Q: How can a small helical binder satisfy a site that mixes charged side chains, aromatic rings and exposed backbone groups? The target is an N-acetyltransferase domain-containing protein.

Its sequence is: MIRKYTDSDIETIYEIVNDASIAYKGHIPADRWKEPYMPMDELKHEIGEGVVFYCLEEDGEICGVMGVQDVQDVKLIRHAYVRTNRRKGGIGTQLLHYLTNDSEKTILIGTWKDATWAIDFYLKNGFRQVSEEEKNVLLKKYWNIPDRQVETSVVLTNDK

The starting minibinder is: NPGKTIEDIIDDIIIDILLVLIEIVRKMIKELEKDPESEENKELIEILEKILGTLVMLLQYYNGNPSNFKQ

Backbone model:
């Protein structure tokens, strides 16, 4: 079952994000890694800036989370993570389809260039990776991130 | 398991092994964190966390899971 988060879910969202993001340690540039990857105050700040989390529950336990944020004329998919303690395919696909089906706005997704498993996931789900030049334009237009993050990122879109 | 190929069976075995290894490494880190002032433990935790990062990356690859960065 997919549902919108409530305040009681924030600790679980924090745990899932920081559990799954360990995959970045040793794979993204060392200057972009920090511990914890997503501090609680940053998570709450992201929610206050308009990120709305959705949770996939199975048997009363949240297995995956995905955020969506309306920014200008697009929607950003943000903070997509799945727990690392079980064999379970399809959690990310279910969340992605739930949040992106019937969207009138173009969807944009930013991720680390070195997160090849994530890029493959989005490509498999009908997204395309934009050119390096277009990525630089889109990241500066729709995100608020430092230049070092722009340099180390890619953008995917469902725009034709 | 109707319709499973040999590759699917191998992938399932790989996922099972990764889950066991991830649990073991997490327990090793948790045990070392009981003495957080030990410089030897700090060094071992750093190594184990890099190993954990690779194991989790492989798990996410085989499970086909997403990720994206924070803003």
């Amino acid at each position: 079952m997919i549902r919108k988060y409530t305040d009681s879910d924030i600790e679980t969202i924090y745990e899932i994000v920081n559990d799954a993001s360990i995959a970045y340690k040793g794979h993204i540039p060392a200057d972009r890694w920090k511990e914890p990857y997503m501090p609680m105050d940053e998570l709450k700040h992201e929610i206050g800036e308009g990120v709305v989390f959705y949770c996939l529950e199975e048997d009363g336990e949240i297995c995956g989370v995905m955020g969506v944020q309306d920014v200008q004329d697009v929607k950003l998919i943000r903070h997509a993570y799945v727990r690392t303690n079980r064999r379970k395919g399809g959690i990310g696909t279910q969340l992605l389809h739930y949040l992106t089906n019937d969207s009138e706005k173009t969807i944009l997704i930013g991720t680390w260039k070195d997160a090849t498993w994530a890029i493959d996931f989005y490509l498999k789900n009908g997204f395309r990776q934009v050119s390096e030049e277009e990525k630089n334009v889109l990241l500066k237009k729709y995100w608020n991130i430092p230049d070092r993050q722009v340099e180390t990122s890619v953008v995917l879109t469902n725009d034709k | 398991n109707p319709g499973k190929t040999i590759e699917d069976i191998i992938d399932d075995i790989i996922i099972d092994i990764l889950l066991v290894l991830i649990e073991i490494v997490r327990k090793m880190i948790k045990e070392l964190e009981k003495d957080p002032e030990s410089e030897e433990n700090k060094e071992l935790i750093e190594i184990l966390e890099k190993i954990l990062g690779t194991l989790v990356m492989l798990l996410q690859y085989y499970n086909g899971n997403p990720s994206n960065f924070k803003q």

A: It has to replace the water around those polar groups with suitable partners while fitting the nonpolar surface. All structures here, and all verdicts on binding, are computed rather than measured.

Q: The binder's Lys70, in its tail loop, only grazes target residues such as Tyr37 and Arg78. Does K70L leave the target bound more firmly?

A: No, about as firmly, by prediction. The leucine lies against the target's Gly110 and Thr111, and its backbone hydrogen-bonds to Arg78, for no clear gain. Lysine stays.

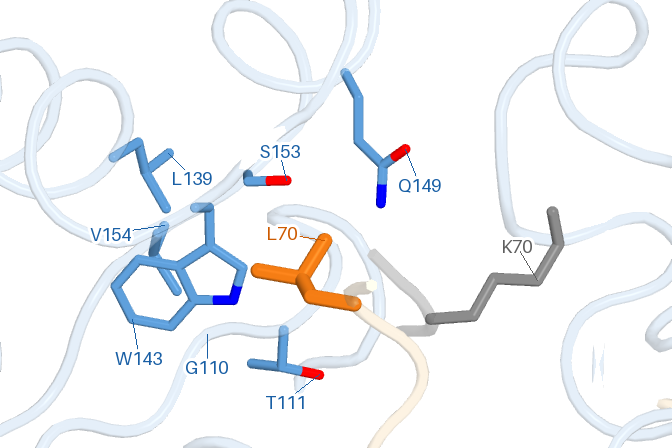
K70L near target Gly110 and Thr111, with the old side chain gray, the new one orange and target residues blue. Here and below, any dashes link polar atoms that lie close in one sampled model; the text goes by what most predictions agree on, which may be fewer bonds.

Q: Is K70T, at that same loosely engaged lysine, favourable or unfavourable?

A: Neither; it is predicted to be neutral and is not kept. Threonine merely brushes the target's Arg78 and His79, so probably little is gained or lost.

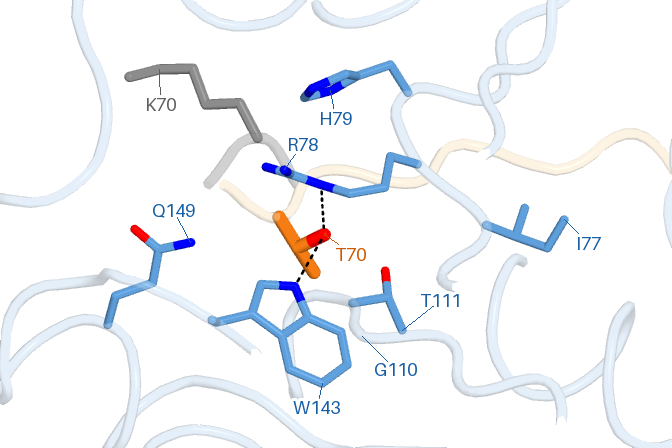
K70T near target Arg78, His79 and Gln149.

Q: Glu49, in the binder's second helix, forms a salt bridge with the target's Lys25 and lies near its Glu35. Is binding worse or better with E49K?

A: Better, in the prediction. Lys49 still touches target Lys25 and now pairs with Glu35, probably turning repulsion into attraction. This becomes the best design so far.

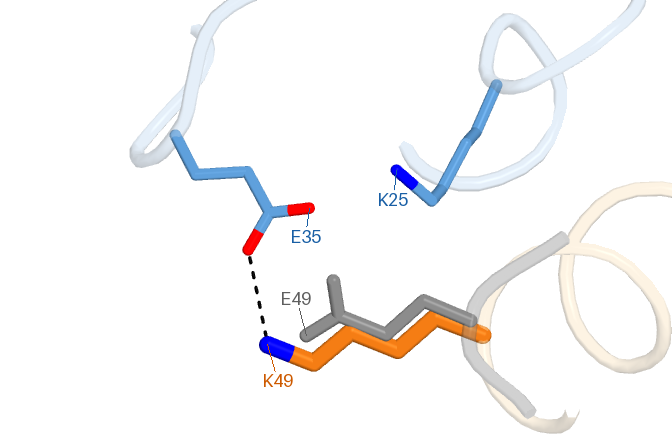
E49K with target Lys25 and Glu35.

Q: The binder's Lys50 skims target Lys25, and its loop residue Asn65 rests on target Val82. Do K50Y and N65D together give a firmer hold?

A: Yes, a firmer one is predicted, and both carry forward. Tyr50 covers target Lys25 and Gly26, while Asp65 stays on Val82. The binder's Gln60 also trades a hydrogen bond to the Val82 backbone for bonds to the target's Trp117 and Ala20 backbone. Neither substitution can be credited alone.

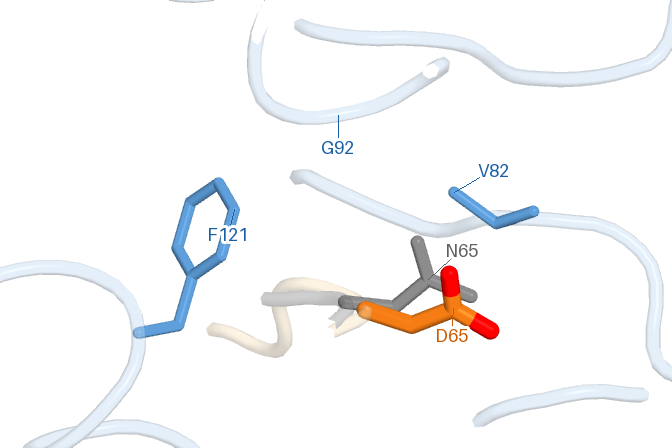
N65D with target Val82, Gly92 and Phe121.

Q: In the binder's loop, Gly64 hardly reaches target Phe121, while Asn68 hydrogen-bonds to the target's Tyr24, Tyr81, Tyr122 and the backbone of Ile77 and Gly110. Is G64P with N68P favourable or unfavourable?

A: Strongly unfavourable, as modelled, so both are dropped. Pro64 meets target Phe121 and Pro68 touches Arg78, Ala80 and Tyr122, but the asparagine's hydrogen bonds vanish. That loss or a stiffened loop could be responsible.

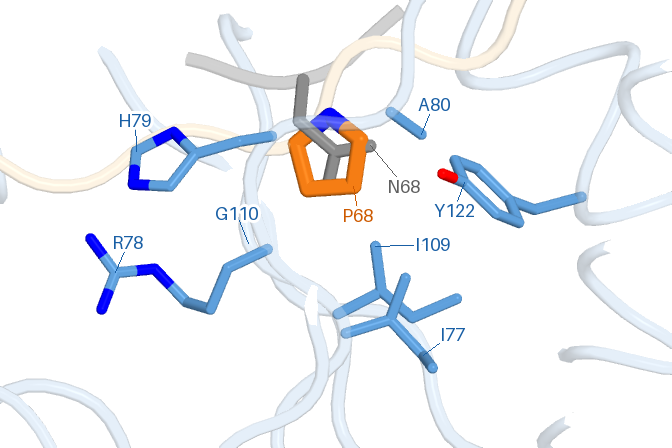
N68P with target Arg78, Ala80 and Tyr122.

Q: Beside that asparagine, the binder's Phe69 sits against target Gly110, Thr111, Trp112 and Ser153. Is binding worse or better with N68Y plus F69Y?

A: Predicted binding is worse, and neither is kept. Tyr68 hydrogen-bonds to target Arg78, and Tyr69 to Ser153. These may not repay the lost bonds to Ile77, Gly110 and Tyr122, though this step cannot separate the substitutions.

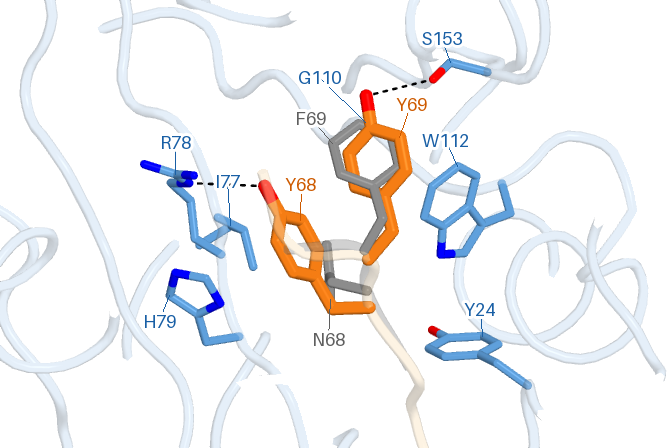
N68Y and F69Y with target Tyr24, Arg78, Trp112 and Ser153.

Q: Arg26, in the binder's first helix, makes a salt bridge with target Asp19 and hydrogen-bonds to its backbone and to Thr84. Does R26Y hold the target more firmly?

A: No, far less firmly, by prediction. Tyrosine finds no lasting contact, presumably because it lacks arginine's charge and flexible reach. Arginine stays.

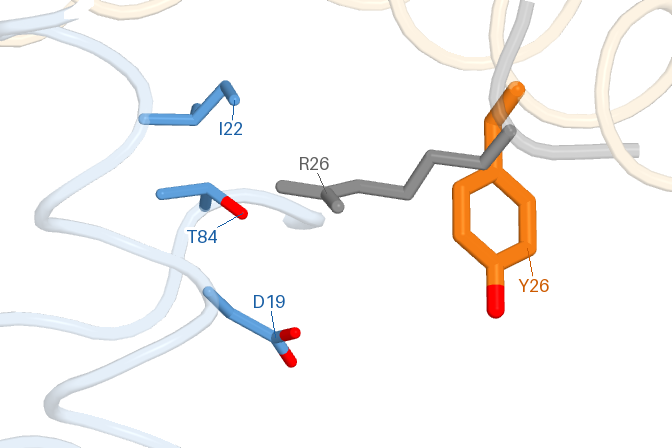
R26Y with target Asp19, Ile22 and Thr84.

Q: In the best design so far, Lys70 touches target Tyr37 and Met38 and pairs with Glu42. Is K70R favourable or unfavourable?

A: Neither; it looks neutral in the model, so lysine remains. Arginine gives up the salt bridge and hydrogen-bonds to the target's Arg32 backbone, close to the positive charges of Arg32 and Lys34. Gains and losses may cancel.

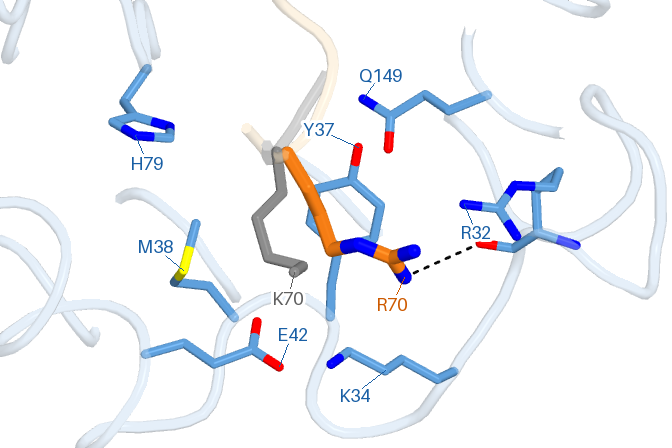
K70R with target Arg32, Lys34, Tyr37 and Glu42.

Q: The binder's terminal Gln71 leans on target Arg78 and Ile145. Is binding worse or better with Q71K?

A: Essentially unchanged, as computed, and it is not adopted. Lysine keeps only the Ile145 contact, suggesting that glutamine's touch on Arg78 is worth little.

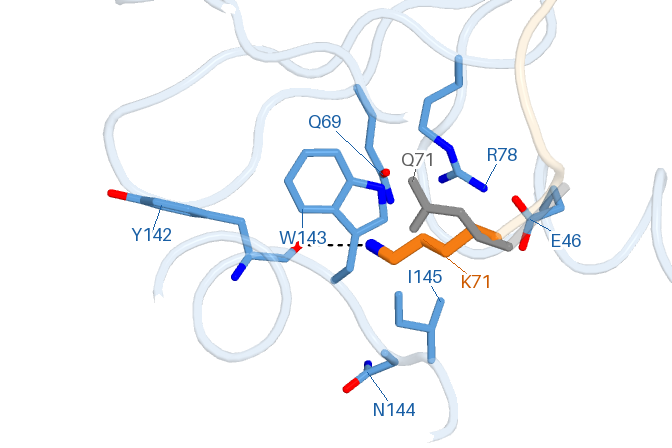
Q71K with target Arg78 and Ile145.

Q: Met57, in the binder's second helix, nestles against target Ala23, His27 and Trp117. Does M57P make the grip firmer?

A: No, the predicted grip is weaker, so methionine stays. Proline reaches Ala23 and Trp117 but loses His27. With no backbone amide hydrogen, it probably also strains the helix.

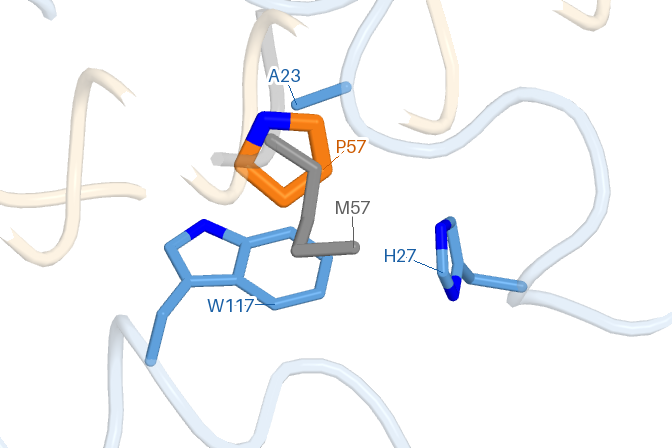
M57P with target Ala23, His27 and Trp117.

Q: Back at the binder's Gln71, against target Arg78 and Ile145, is Q71W favourable or unfavourable?

A: Favourable, by prediction, and it joins the best design so far. Tryptophan spreads over the target's Trp112, Ile145, Pro146 and Gln149, while its backbone hydrogen-bonds to Arg78 and Trp143. The broad ring likely buries surface that neither glutamine nor lysine can cover.

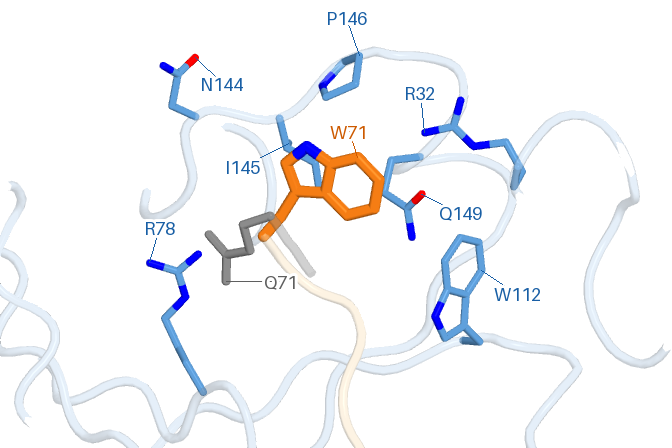
Q71W with target Trp112, Ile145, Pro146 and Gln149.

Q: The binder's loop residue Ser67 lies against target Tyr24 and Tyr81, hydrogen-bonding to Tyr24 and, through its backbone, to Thr111. Is binding worse or better with S67Q?

A: Worse, as modelled, so serine is retained. Glutamine preserves those interactions and adds a bond to the target's Ala20 backbone, so the contacts don't explain the result.

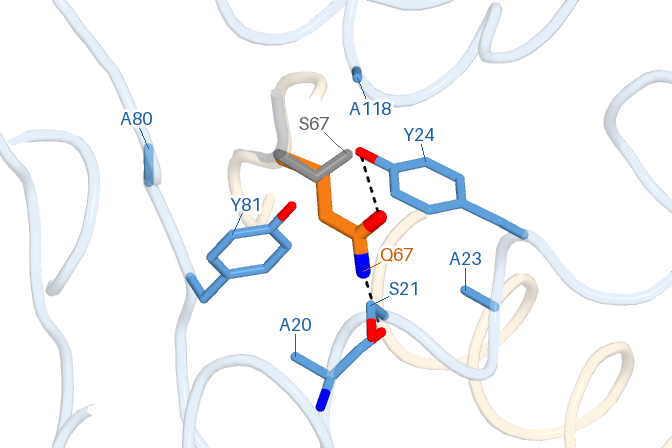
S67Q with target Ala20, Tyr24 and Tyr81.

Q: The side chain of binder Asn68 now bonds to target Tyr122 and the backbone of Ala80 and Gly110. Does N68Y alone leave the target bound more firmly?

A: No, much less firmly in the prediction, and it is discarded. Tyr68 keeps only a backbone bond to target Tyr24, and the binder's Lys70 loses its salt bridge. The ring probably cannot fit where asparagine does, and so displaces the tail.

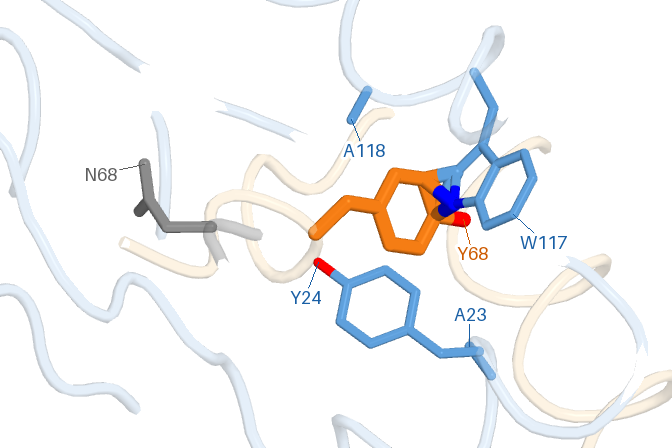
N68Y, with the old binder superimposed on the new pose, near target Ala23, Tyr24 and Trp117.

Q: Gly53, in the binder's second helix, lightly brushes target Ile22, Ala23, Lys25 and His27. Is G53N favourable or unfavourable?

A: The prediction is very unfavourable, so glycine stays. Asparagine presses on Ile22 and Lys25, and the binder's Glu46 loses its salt bridge to target Lys25. Having no side chain here may be what lets the helix sit close.

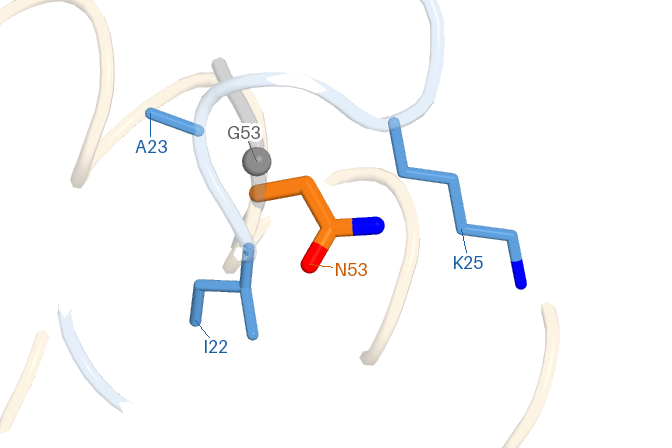
G53N with target Ile22, Ala23 and Lys25.

Q: Take the binder's Asn68 again, bonded to target Ala80, Gly110 and Tyr122. Is binding worse or better with N68K?

A: Far worse, as computed, and asparagine remains. Lysine bonds to the backbone of target Ile77 and Ala80 and touches Ile109, but loses Gly110 and Tyr122. A long, charged side chain seems a poor replacement for a compact amide that both donates and accepts hydrogen bonds.

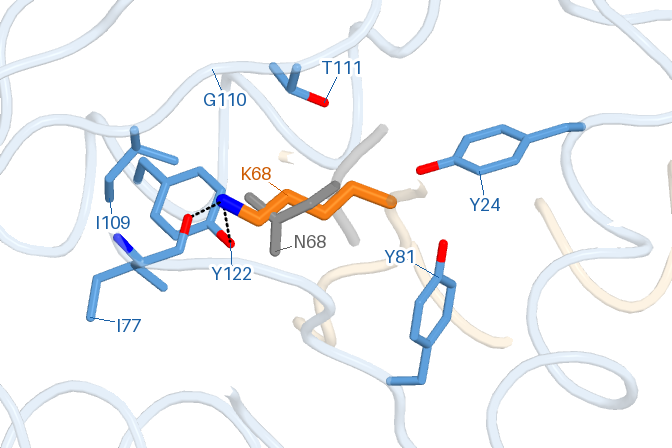
N68K with target Ile77, Ile109, Gly110 and Tyr122.

Q: Ile15, in the binder's first helix, rests against target Arg87. Does I15W give a firmer hold?

A: No, a looser one is predicted, so isoleucine stays. Tryptophan touches the same arginine and finds no new partner. Some tail contacts shift, but none clearly accounts for the decline.

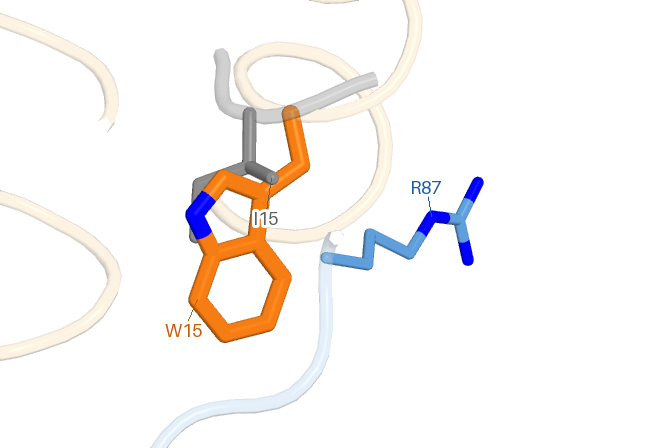
I15W with target Arg87.

Q: Leu59, in the binder's second helix, contacts target Thr84. Is L59F favourable or unfavourable?

A: Unfavourable in the model, and leucine is kept. Phenylalanine reaches target Arg86 as well as Thr84, but the binder's Asn63 loses its bond to the Arg86 backbone and its packing against target Lys88. The ring may crowd that neighbourhood.

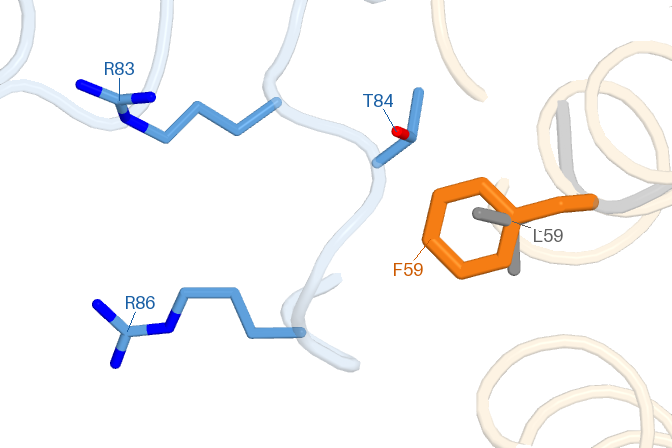
L59F with target Arg83, Thr84 and Arg86.

Q: Which design comes out best overall?

A: The one carrying E49K, K50Y, N65D and Q71W. It is predicted to bind far better than the start, with a confidently modelled interface.

Its sequence is: NPGKTIEDIIDDIIIDILLVLIEIVRKMIKELEKDPESEENKELIEILKYILGTLVMLLQYYNGDPSNFKW

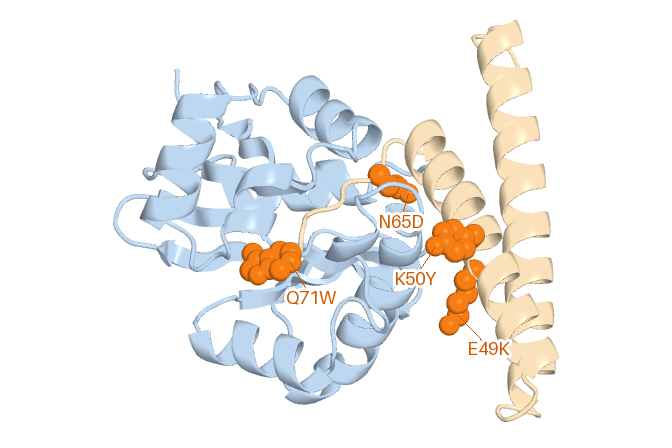
The whole final complex, with the target pale blue, the binder pale orange and side chains that differ from the start as orange spheres.

Q: What does this target want from a binder?

A: Along the helices, the predictions favour matched charges: binder Arg26 against target Asp19, and Lys49 against target Glu35. They also favour glycine at binder position 53 and nonaromatic, hydrophobic side chains at 15, 57 and 59. Tyr50 and Asp65 are supported only as a pair.

In the binder's tail, they favour small polar residues, Ser67 and especially Asn68, with a broad aromatic at 71. Position 70 tolerates leucine, threonine or arginine. They argue against proline at 57, tyrosine at 26, tyrosine or lysine at 68, and added bulk at 15, 53, 59 or 67, even where the larger residue makes new contacts.